Scientist: A tyrosine sits in a loop between two cysteines of FixW, a nitrogen fixation protein from Rhizobium, and both chains of our antibody Fv converge on it.

The target is: MTSSLNLGSPAPSIKVQNWLRGEPLSHFQLGKIYIVEFFSTTCGYCGPELSDLAKLHEKFSDTGVEFIGIAASEKAATADDARARVDASITKSLPNTNIRMGFDHSGEMDEDWLKASLSFHVPKTFVVDGDGSIAFIGDLLMIEDVLPKVIDGSWRASAEAKNAEEERIAEGETYAAQIVS

The starting Fv is: VH: EVQLLESGGGLVQPGGSLRLSCAASGFTFSKYALSWVRQAPGKGLEWVSSIINRGDNTYYADSVKGRFTISRDNSKNTLYLQMNSLRAEDTAVYYCARGSNPLGPWHSALDVWGQGTTVTVSS VL: QAVLTQPASLSASPGASASLTCTLRSGLDVDIDFIYWYQQKPGSPPQYLLRYFFDFVKQQGSGVPSRFSGSKDASANAGILLISGLQSEDEADYYCMIWYERGAVFGGGTKLTVL

Predicted structure:
């Protein structure tokens, strides 16, 4: 299994059926940079990760960068049960947030973003550049360093970006091989 | 050979302070997150604190938050734990441990451990 | 409720297998992330054994024998450390760990006796 969603790839469509916070988003606007953060309610450290997302959202508030949280990999008997659990988790972790928060009930975001990039764990962070291409796939911890470079246009061609992408792909391929065996 | 070596343990009265050190060798120290894990006599393992590779994010167990400070000096390949306002329940062997994932603290095994240094808090 | 629960002790015969469980608190899901396993012999620091995720993942610690393996029981919401072909040197305390909130959490440990 190889990674089909990589640095420089066009970002997949946003296919979210349930928007729990903020205005729904149907497409990425040219000229805008987006942070797309994947999380799960059963992930023991995703709550603190969501708090960190909110801090970054505040820090970069003057930049026009858009922030999106996507709940993925939820187990539940029905969509309503899963949505209620996600809603409660967001309320606990991010009371009164205006960050766009969606729930991937269909699993299409998981398939098109996570599996396509060999990202087998949440949380996972994607940066969509102003031209609609993926600029970064990795850890939210890196965003404070990466995002200014995406904004000024220096990131995607940098040695740092190439090295980070090579390491991500190698790790993902290692996990993919272990899942098959 | 990858090694971690703790020092700075000892006997201290309640309310006192100690500074633990962990000297690292055999790997690129600045690329790894590090942790302190303690073990009270006859008890299990308790995570105390972690610090990311660059040193600018730190994490603490609720039992030590506000009293202990983790830090690192990447130029000296050394991890530190400053322990203030010590209590009897802080009595333990303190281990330094390396995280296996150079990309962050999460999804990381504590794959290398030091020998430990003993802290005794007693009147 | 403890985040991770391990039985306090387990006994097994030389040459047999031991199955050590690590049960996650409700609200956490054994299928979402790694469970890490450590061995500690008396007077020694802990040693990393292996980690396991939703499928069997071949991530052994340096020098750890292949007779140590990880698995899970999703219906019990538990990670499992399996030790086959038990030897007298396997007598030790065994701890599970996960990353939780902004840190790590260990189980209470299981003392394995080989007799």
């Amino acid at each position: 299994m190889t990674s089909s969603l990589n640095l420089g790839s066009p970002a997949p469509s946003i296919k979210v059926q349930n928007w729990l916070r903020g205005e729904p988003l149907s497409h990425f606007q040219l000229g805008k940079i987006y942070i797309v953060e994947f999380f799960s309610t059963t992930c023991g450290y995703c709550g603190p990760e969501l708090s960190d997302l909110a801090k970054l959202h505040e820090k970069f508030s003057d930049t026009g960068v858009e922030f999106i949280g996507i709940a993925a990999s939820e187990k539940a008997a029905t969509a309503d049960d899963a949505r209620a659990r996600v809603d409660a988790s967001i309320t606990k972790s991010l009371p009164n947030t205006n960050i766009r928060m969606g729930f991937d009930h269909s699993g299409e975001m998981d398939e098109d973003w996570l599996k396509a990039s060999l990202s087998f764990h949440v949380p996972k962070t994607f940066v969509v550049d102003g031209d609609g291409s993926i600029a970064f796939i990795g850890d939210l911890l890196m965003i404070e360093d990466v995002l200014p470079k995406v904004i000024d246009g220096s990131w995607r061609a940098s040695a740092e970006a190439k090295n980070a992408e090579e390491e991500r792909i190698a790790e993902g391929e290692t996990y993919a091989a272990q899942i098959v065996s | 050979e990858v090694q971690l070596l703790e020092s700075g343990g000892g006997l201290v009265q309640p309310g006192g302070s100690l500074r633990l050190s962990c000297a690292a060798s055999g790997f690129t120290f600045s690329k790894y997150a590090l942790s302190w894990v303690r073990q009270a006599p006859g008890k299990g393992l308790e995570w105390v604190s972690s610090i990311i590779n660059r040193g600018d994010n730190t994490y603490y167990a609720d039992s030590v938050k506000g009293r202990f400070t983790i830090s690192r000096d990447n130029s000296k390949n050394t991890l530190y734990l400053q322990m203030n306002s010590l209590r009897a329940e802080d009595t333990a062997v303190y281990y330094c441990a390396r995280g296996s994932n150079p990309l962050g603290p999460w999804h990381s095994a504590l794959d290398v451990w030091g020998q430990g240094t003993t802290v005794t808090v007693s009147s | 409720q403890a985040v991770l629960t391990q039985p306090a002790s387990l006994s097994a015969s030389p040459g047999a297998s031991a199955s050590l469980t690590c049960t996650l608190r409700s609200g956490l899901d054994v299928d979402i992330d790694f469970i890490y396993w450590y061995q500690q012999k008396p007077g020694s620091p802990p040693q990393y054994l292996l980690r396991y995720f939703f499928d069997f993942v071949k991530q052994q610690g340096s020098g750890v024998p292949s007779r140590f393996s990880g698995s899970k029981d999703a219906s019990a919401n538990a990670g499992i450390l399996l030790i086959s072909g038990l030897q007298s040197e396997d007598e030790a305390d065994y701890y599970c760990m996960i990353w939780y909130e902004r840190g790590a959490v260990f189980g209470g440990g299981t003392k394995l006796t080989v007799l």

Colleague: That tyrosine is Y45. Antibody residues take HC or LC, for heavy or light chain, and unprefixed residues are the target's. Numbering is sequential along each chain. All structures and binding outcomes here are computed, not measured. Each round is compared with the template, the best design so far.

Scientist: Do LC G27T and LC V57Y together make a better binder?

Colleague: No, a worse one is predicted. In CDR-L1, glycine grazes T41 and T42, whereas threonine has no lasting contact. In CDR-L2, tyrosine replaces an unengaged valine, meeting F120 and Y175 and hydrogen bonding to H121. However, LC I32 loses V122 and LC F34 loses Y175. Neither mutation can be blamed alone.

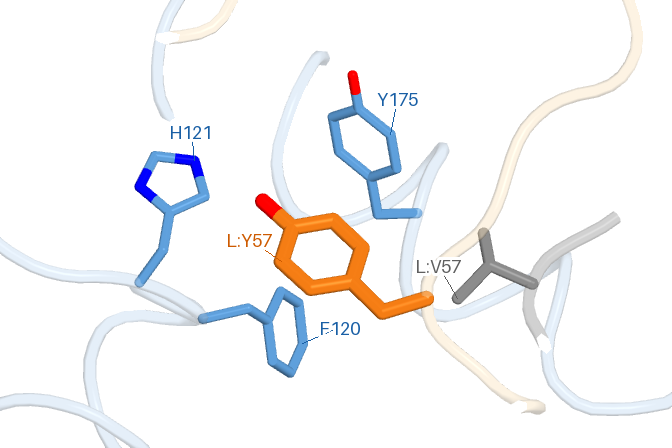
LC V57Y near F120, H121 and Y175, with the old binder overlaid on the new pose, the old side chain gray, the new orange and target residues blue. Only one of the repeated predictions is pictured each time, with dashes for its possible hydrogen bonds; the description keeps to bonds found in a majority of the models.

Scientist: Is the effect of LC I32N on affinity positive, negative or null?

Colleague: Null, as modelled. Isoleucine rests against S40, C43 and V122. Asparagine keeps C43 and hydrogen bonds to S40, T42 and the S73 backbone, while neighbouring LC D33 shifts from Y45 to C43 and G44. The polar gains may simply offset the losses, and the template stays.

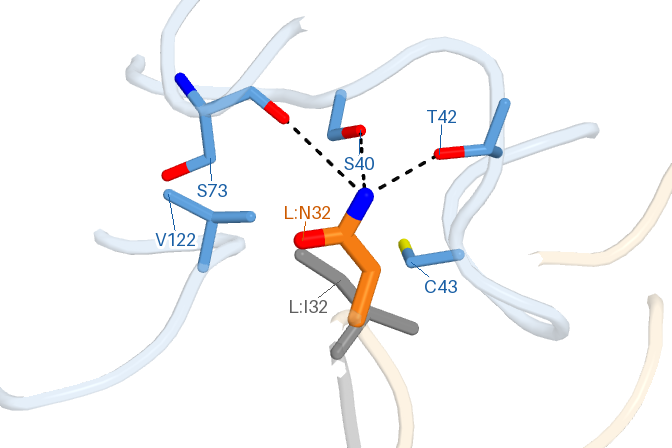
LC I32N with S40, T42, C43, S73 and V122.

Scientist: Is LC D29A tolerated without loss of affinity?

Colleague: No, predicted affinity falls sharply. This CDR-L1 aspartate lies against T42 and forms a salt bridge with K75. Alanine cannot pair with that charge, a plausible cause, although the variant cannot be placed reliably on the target.

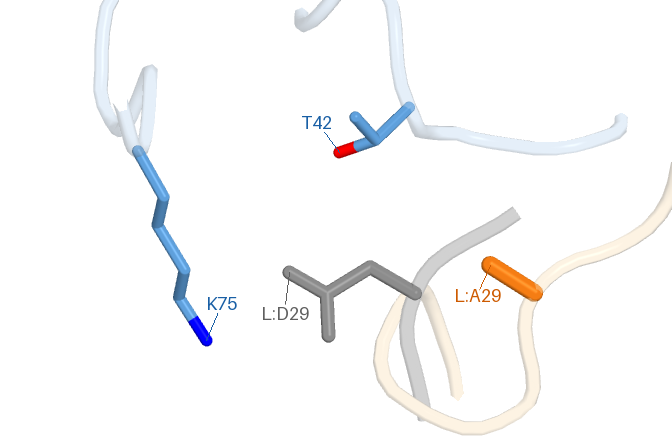
LC D29A with T42 and K75.

Scientist: Characterise the effect of LC D29N with LC F56S.

Colleague: Unfavourable: computed binding suffers. Asparagine keeps aspartate's shape but lacks the charge that complements K75, while serine removes a CDR-L2 ring that skims Q178. The pose is uncertain and the mutations are coupled, but both replacements of LC D29 are consistent with its charge mattering.

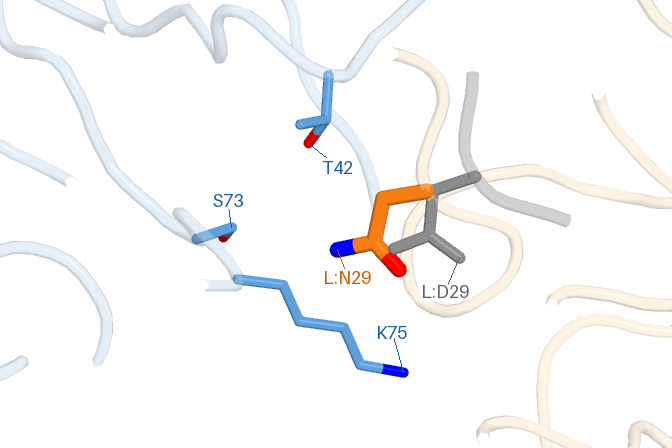
LC D29N with T42, S73 and K75.

Scientist: Would you expect LC R51M to bind less well than the template?

Colleague: Yes, weaker binding is predicted. This framework arginine only brushes Y175, and the uncharged methionine variant has no dependable pose, so the contacts leave the loss unexplained.

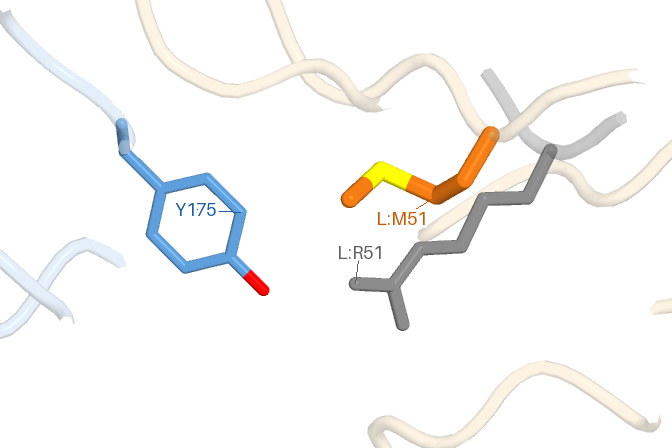
LC R51M with Y175.

Scientist: Does LC R102H improve the binder?

Colleague: No, it is predicted to bind worse. The CDR-L3 arginine hydrogen bonds to the P48 backbone and forms a salt bridge with D52, despite the positive K55 nearby. Histidine retains only packing against P48. It probably lacks the reach and charge to engage D52.

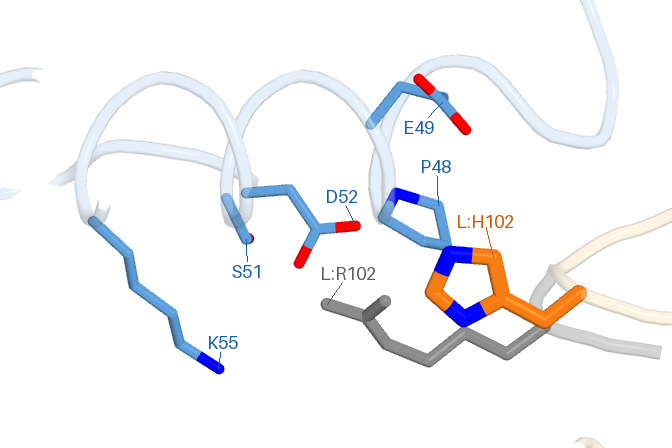
LC R102H with P48, D52 and K55.

Scientist: Is the combined effect of LC I32Q and LC D33N positive, negative or null?

Colleague: Positive for predicted affinity, and both enter the template. Glutamine keeps isoleucine's contacts with S40 and C43 but releases V122. Asparagine gives up aspartate's hydrogen bond to Y45, instead bonding to the backbone of T42 and G44 and resting on C43. An amide can both donate and accept hydrogen bonds, which may suit this loop, though the credit belongs to the pair.

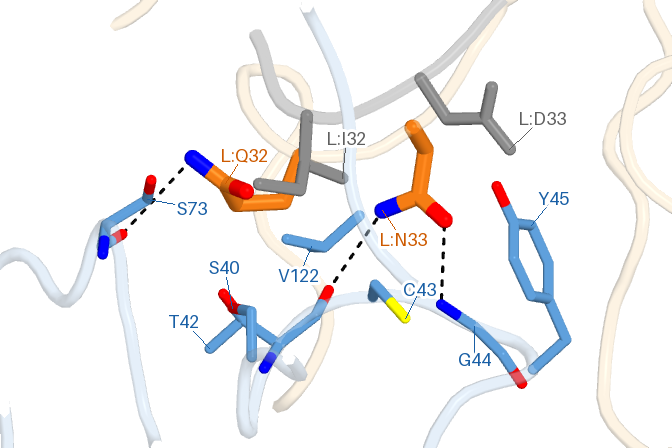
LC I32Q and LC D33N with S40, T42, C43, G44, Y45 and V122.

Scientist: Is LC F53L tolerated?

Colleague: Yes, and modelled affinity even improves, so it is kept. The CDR-L2 phenylalanine presses against H121, whereas leucine only skims F120 and H121. Elsewhere, HC H107 gains a hydrogen bond to D139, LC R51 a salt bridge with E171, and LC E101 contact with P48. A smaller side chain may let the Fv settle better.

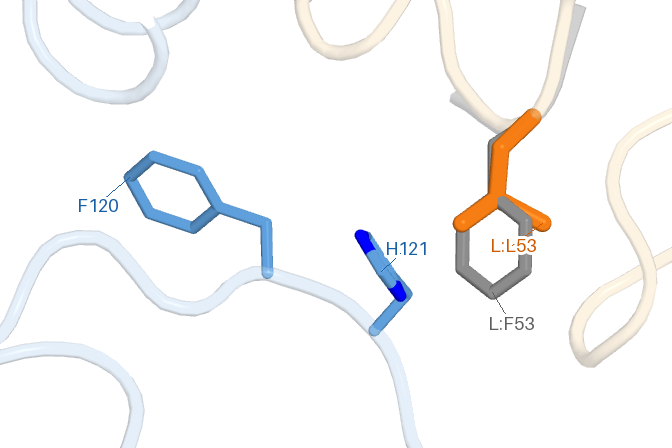
LC F53L with F120 and H121.

Scientist: How would you characterise HC I52Y with LC F34L?

Colleague: Neutral: predicted binding is about the same, and neither is kept. In CDR-H2, tyrosine preserves isoleucine's contact with L141 and adds a hydrogen bond to Y45, though LC W99 loses Y45. The leucine drops phenylalanine's contact with H121, which HC H107 takes up while leaving D139. These exchanges may cancel.

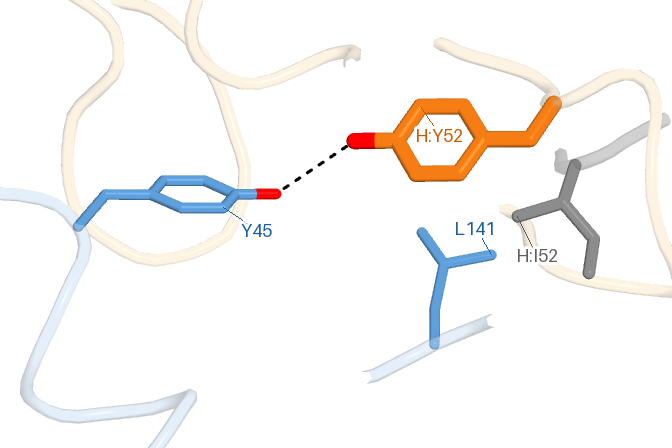
HC I52Y with Y45 and L141.

Scientist: Is weaker binding predicted for HC Y59M?

Colleague: No, better binding is predicted, and it joins the template. The CDR-H2 tyrosine hardly reaches L141, and methionine makes no persistent contact. However, HC P105 now meets L141 and M142, and LC F56 gains a backbone hydrogen bond to Q178, although HC H107 loses its bond to D139. The benefit seems indirect, perhaps because removing the ring lets CDR-H3 sit closer.

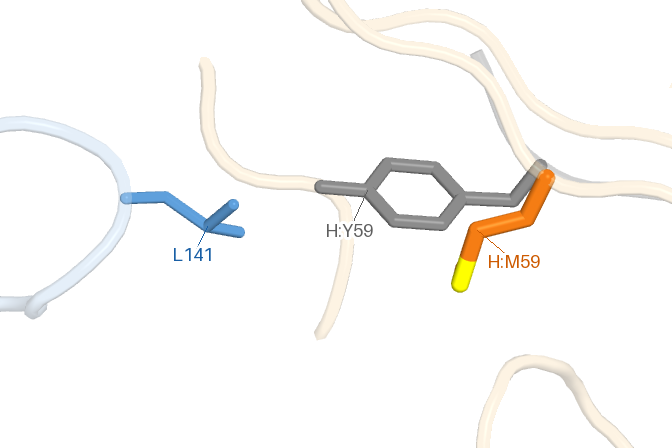
HC Y59M with L141.

Scientist: Does HC P105M make a better binder?

Colleague: No, it is predicted to be little different, so proline stays. Either residue covers D139, L141 and M142 from CDR-H3, suggesting that both supply the nonpolar surface this patch needs.

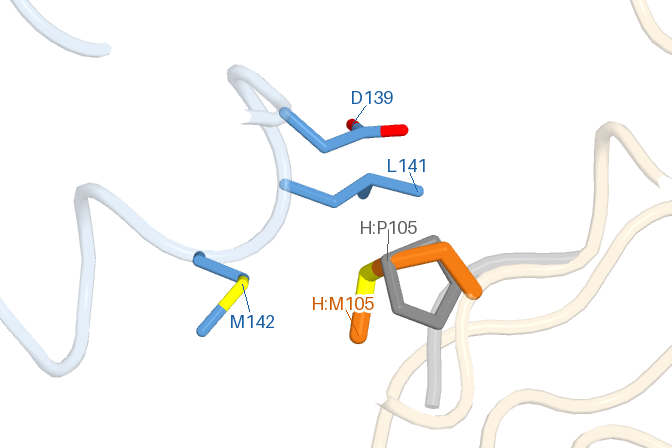
HC P105M with D139, L141 and M142.

Scientist: Is HC I52Y on its own positive, negative or null?

Colleague: Strongly negative for computed affinity. Tyrosine meets L141 as isoleucine does, but now makes no bond to Y45. HC P102 loses E167, and HC L103 loses M142 and A164. The larger ring may displace CDR-H3 in this setting. Its neutral round includes LC F34L and retains HC Y59, so the cost appears to depend on context.

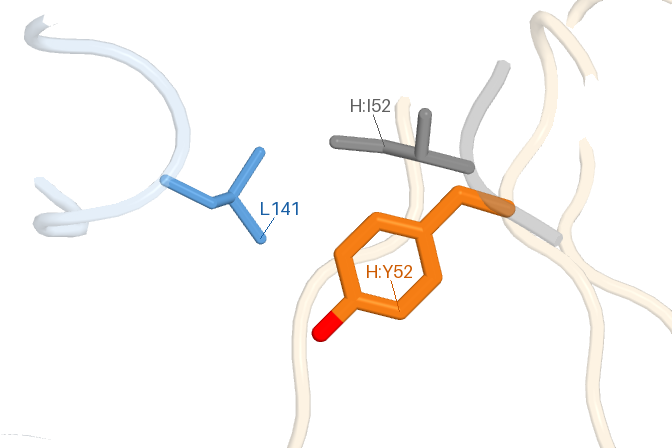
HC I52Y with L141.

Scientist: Can the template take LC L53K without losing affinity?

Colleague: No, a large loss is predicted. Leucine sits against H121 in the current template, while lysine hydrogen bonds to the F120 backbone. Salt bridges appear from HC K31 to E167 and HC R54 to D145, but HC L103 leaves M142 and HC P105 leaves L141 and M142. The polar gains apparently cannot replace that hydrophobic packing.

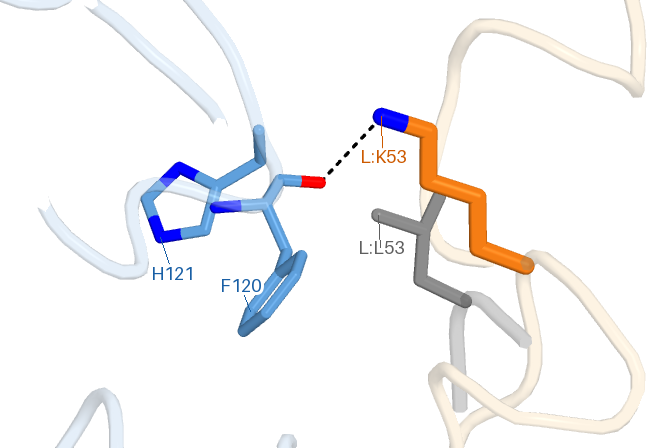
LC L53K with F120 and H121.

Scientist: Characterise HC L103Y combined with LC D55L.

Colleague: Unfavourable: modelled binding weakens. The CDR-H3 leucine fits against M142, A164 and E167, of which tyrosine keeps only E167. The new CDR-L2 leucine reaches I179 where aspartate has no regular partner, but HC P102 loses E167 and HC P105 loses D139 and L141. Disturbed CDR-H3 packing is a likely cause, though neither mutation is isolated.

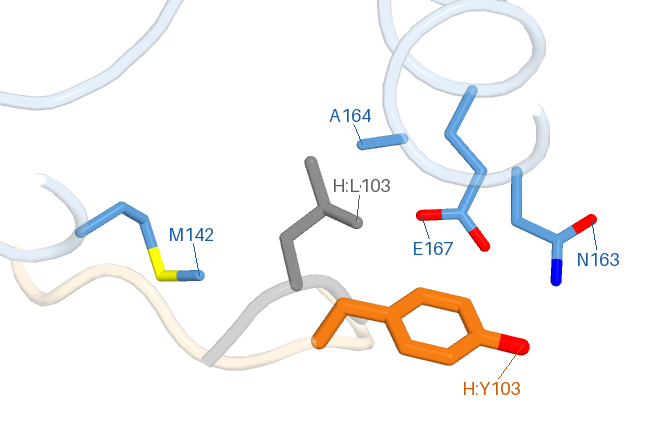
HC L103Y with M142, N163, A164 and E167.

Scientist: Should LC G27Q bind less well than the template?

Colleague: No, comparable binding is expected, and glycine stays. Both residues make only glancing contact with T41 and T42, so the added side chain seems to find nothing useful at this edge.

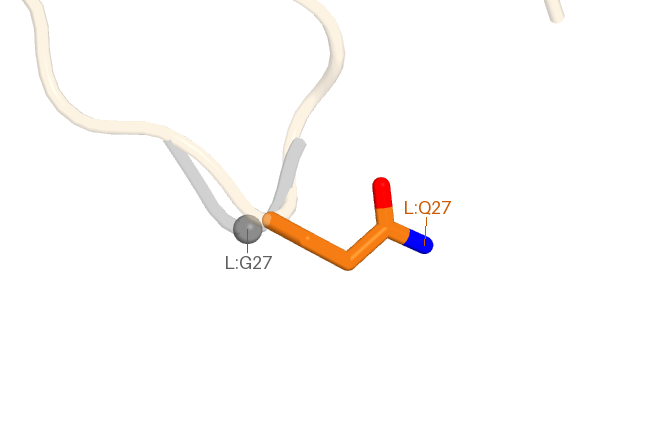
LC G27Q, with no target residue near enough to draw.

Scientist: Is the binder better with LC Y100K?

Colleague: No, it is predicted to be far worse. The CDR-L3 tyrosine lies against G44, which lysine scarcely reaches. HC H107 gains D139, but HC L103 loses M142 and HC P105 loses L141 and M142. A flat ring probably covers glycine's exposed backbone better than a flexible, charged chain, and may steady the whole interface.

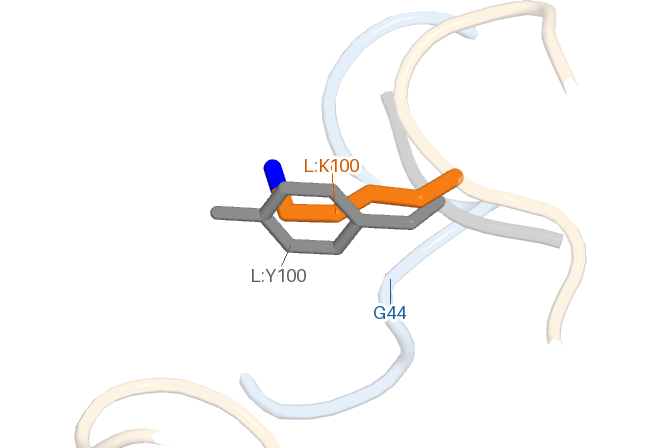
LC Y100K with G44.

Scientist: Is the effect of LC V57W positive, negative or null?

Colleague: Negative, by prediction. In this template valine already contacts F120 and Y175, and tryptophan finds no further partner. Meanwhile HC P102 loses E167, HC L103 loses M142 and HC P105 loses L141. Extra bulk may shift the Fv, which would also fit the round containing LC V57Y.

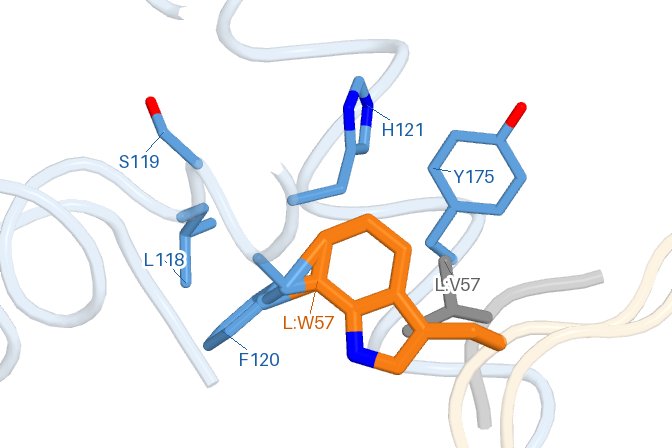
LC V57W with F120, H121 and Y175.

Scientist: Which design comes out best overall?

Colleague: The one carrying LC I32Q, LC D33N, LC F53L and HC Y59M. It is predicted to bind far better than the start, with a confidently modelled interface.

Its sequence is: VH: EVQLLESGGGLVQPGGSLRLSCAASGFTFSKYALSWVRQAPGKGLEWVSSIINRGDNTMYADSVKGRFTISRDNSKNTLYLQMNSLRAEDTAVYYCARGSNPLGPWHSALDVWGQGTTVTVSS VL: QAVLTQPASLSASPGASASLTCTLRSGLDVDQNFIYWYQQKPGSPPQYLLRYLFDFVKQQGSGVPSRFSGSKDASANAGILLISGLQSEDEADYYCMIWYERGAVFGGGTKLTVL

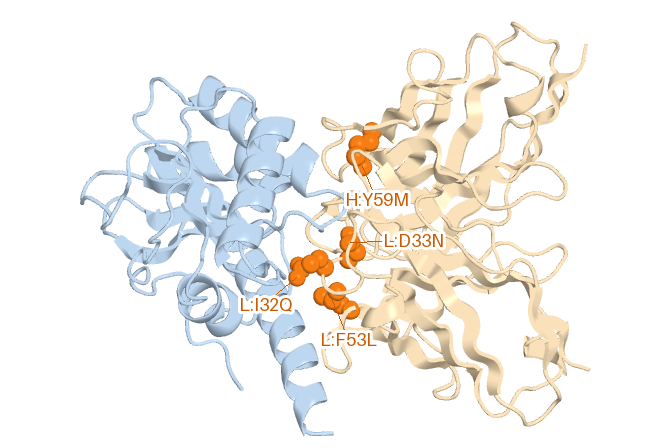
The final complex, with the target pale blue, the binder pale orange and the side chains of LC Q32, LC N33, LC L53 and HC M59 as orange spheres.

Scientist: So what does this target want from a binder?

Colleague: Around Y45, the predictions favour rings and amides: HC H107 and LC W99 against the tyrosine, LC Y100 over G44, and LC Q32 with LC N33 along S40 to G44. On either side they favour complementary charges, with acidic LC D29 and LC D31 facing K75 and LC R102 reaching D52. They also favour keeping LC R51, which ends up paired with E171.

The surface around L141, M142 and A164 is best served in the models by nonpolar residues: HC I52, HC L103, and proline or methionine at HC 105. Near F120 and H121, modest aliphatic side chains do best, namely LC L53 and LC V57, and methionine outdoes tyrosine at HC 59.

The predictions argue against removing the charge at LC 29 or LC 102, placing lysine at LC 53 or LC 100, and adding large rings at LC 57 or, in this template, HC 52. A new local contact tends not to pay when CDR-H3 loses its hydrophobic packing in exchange.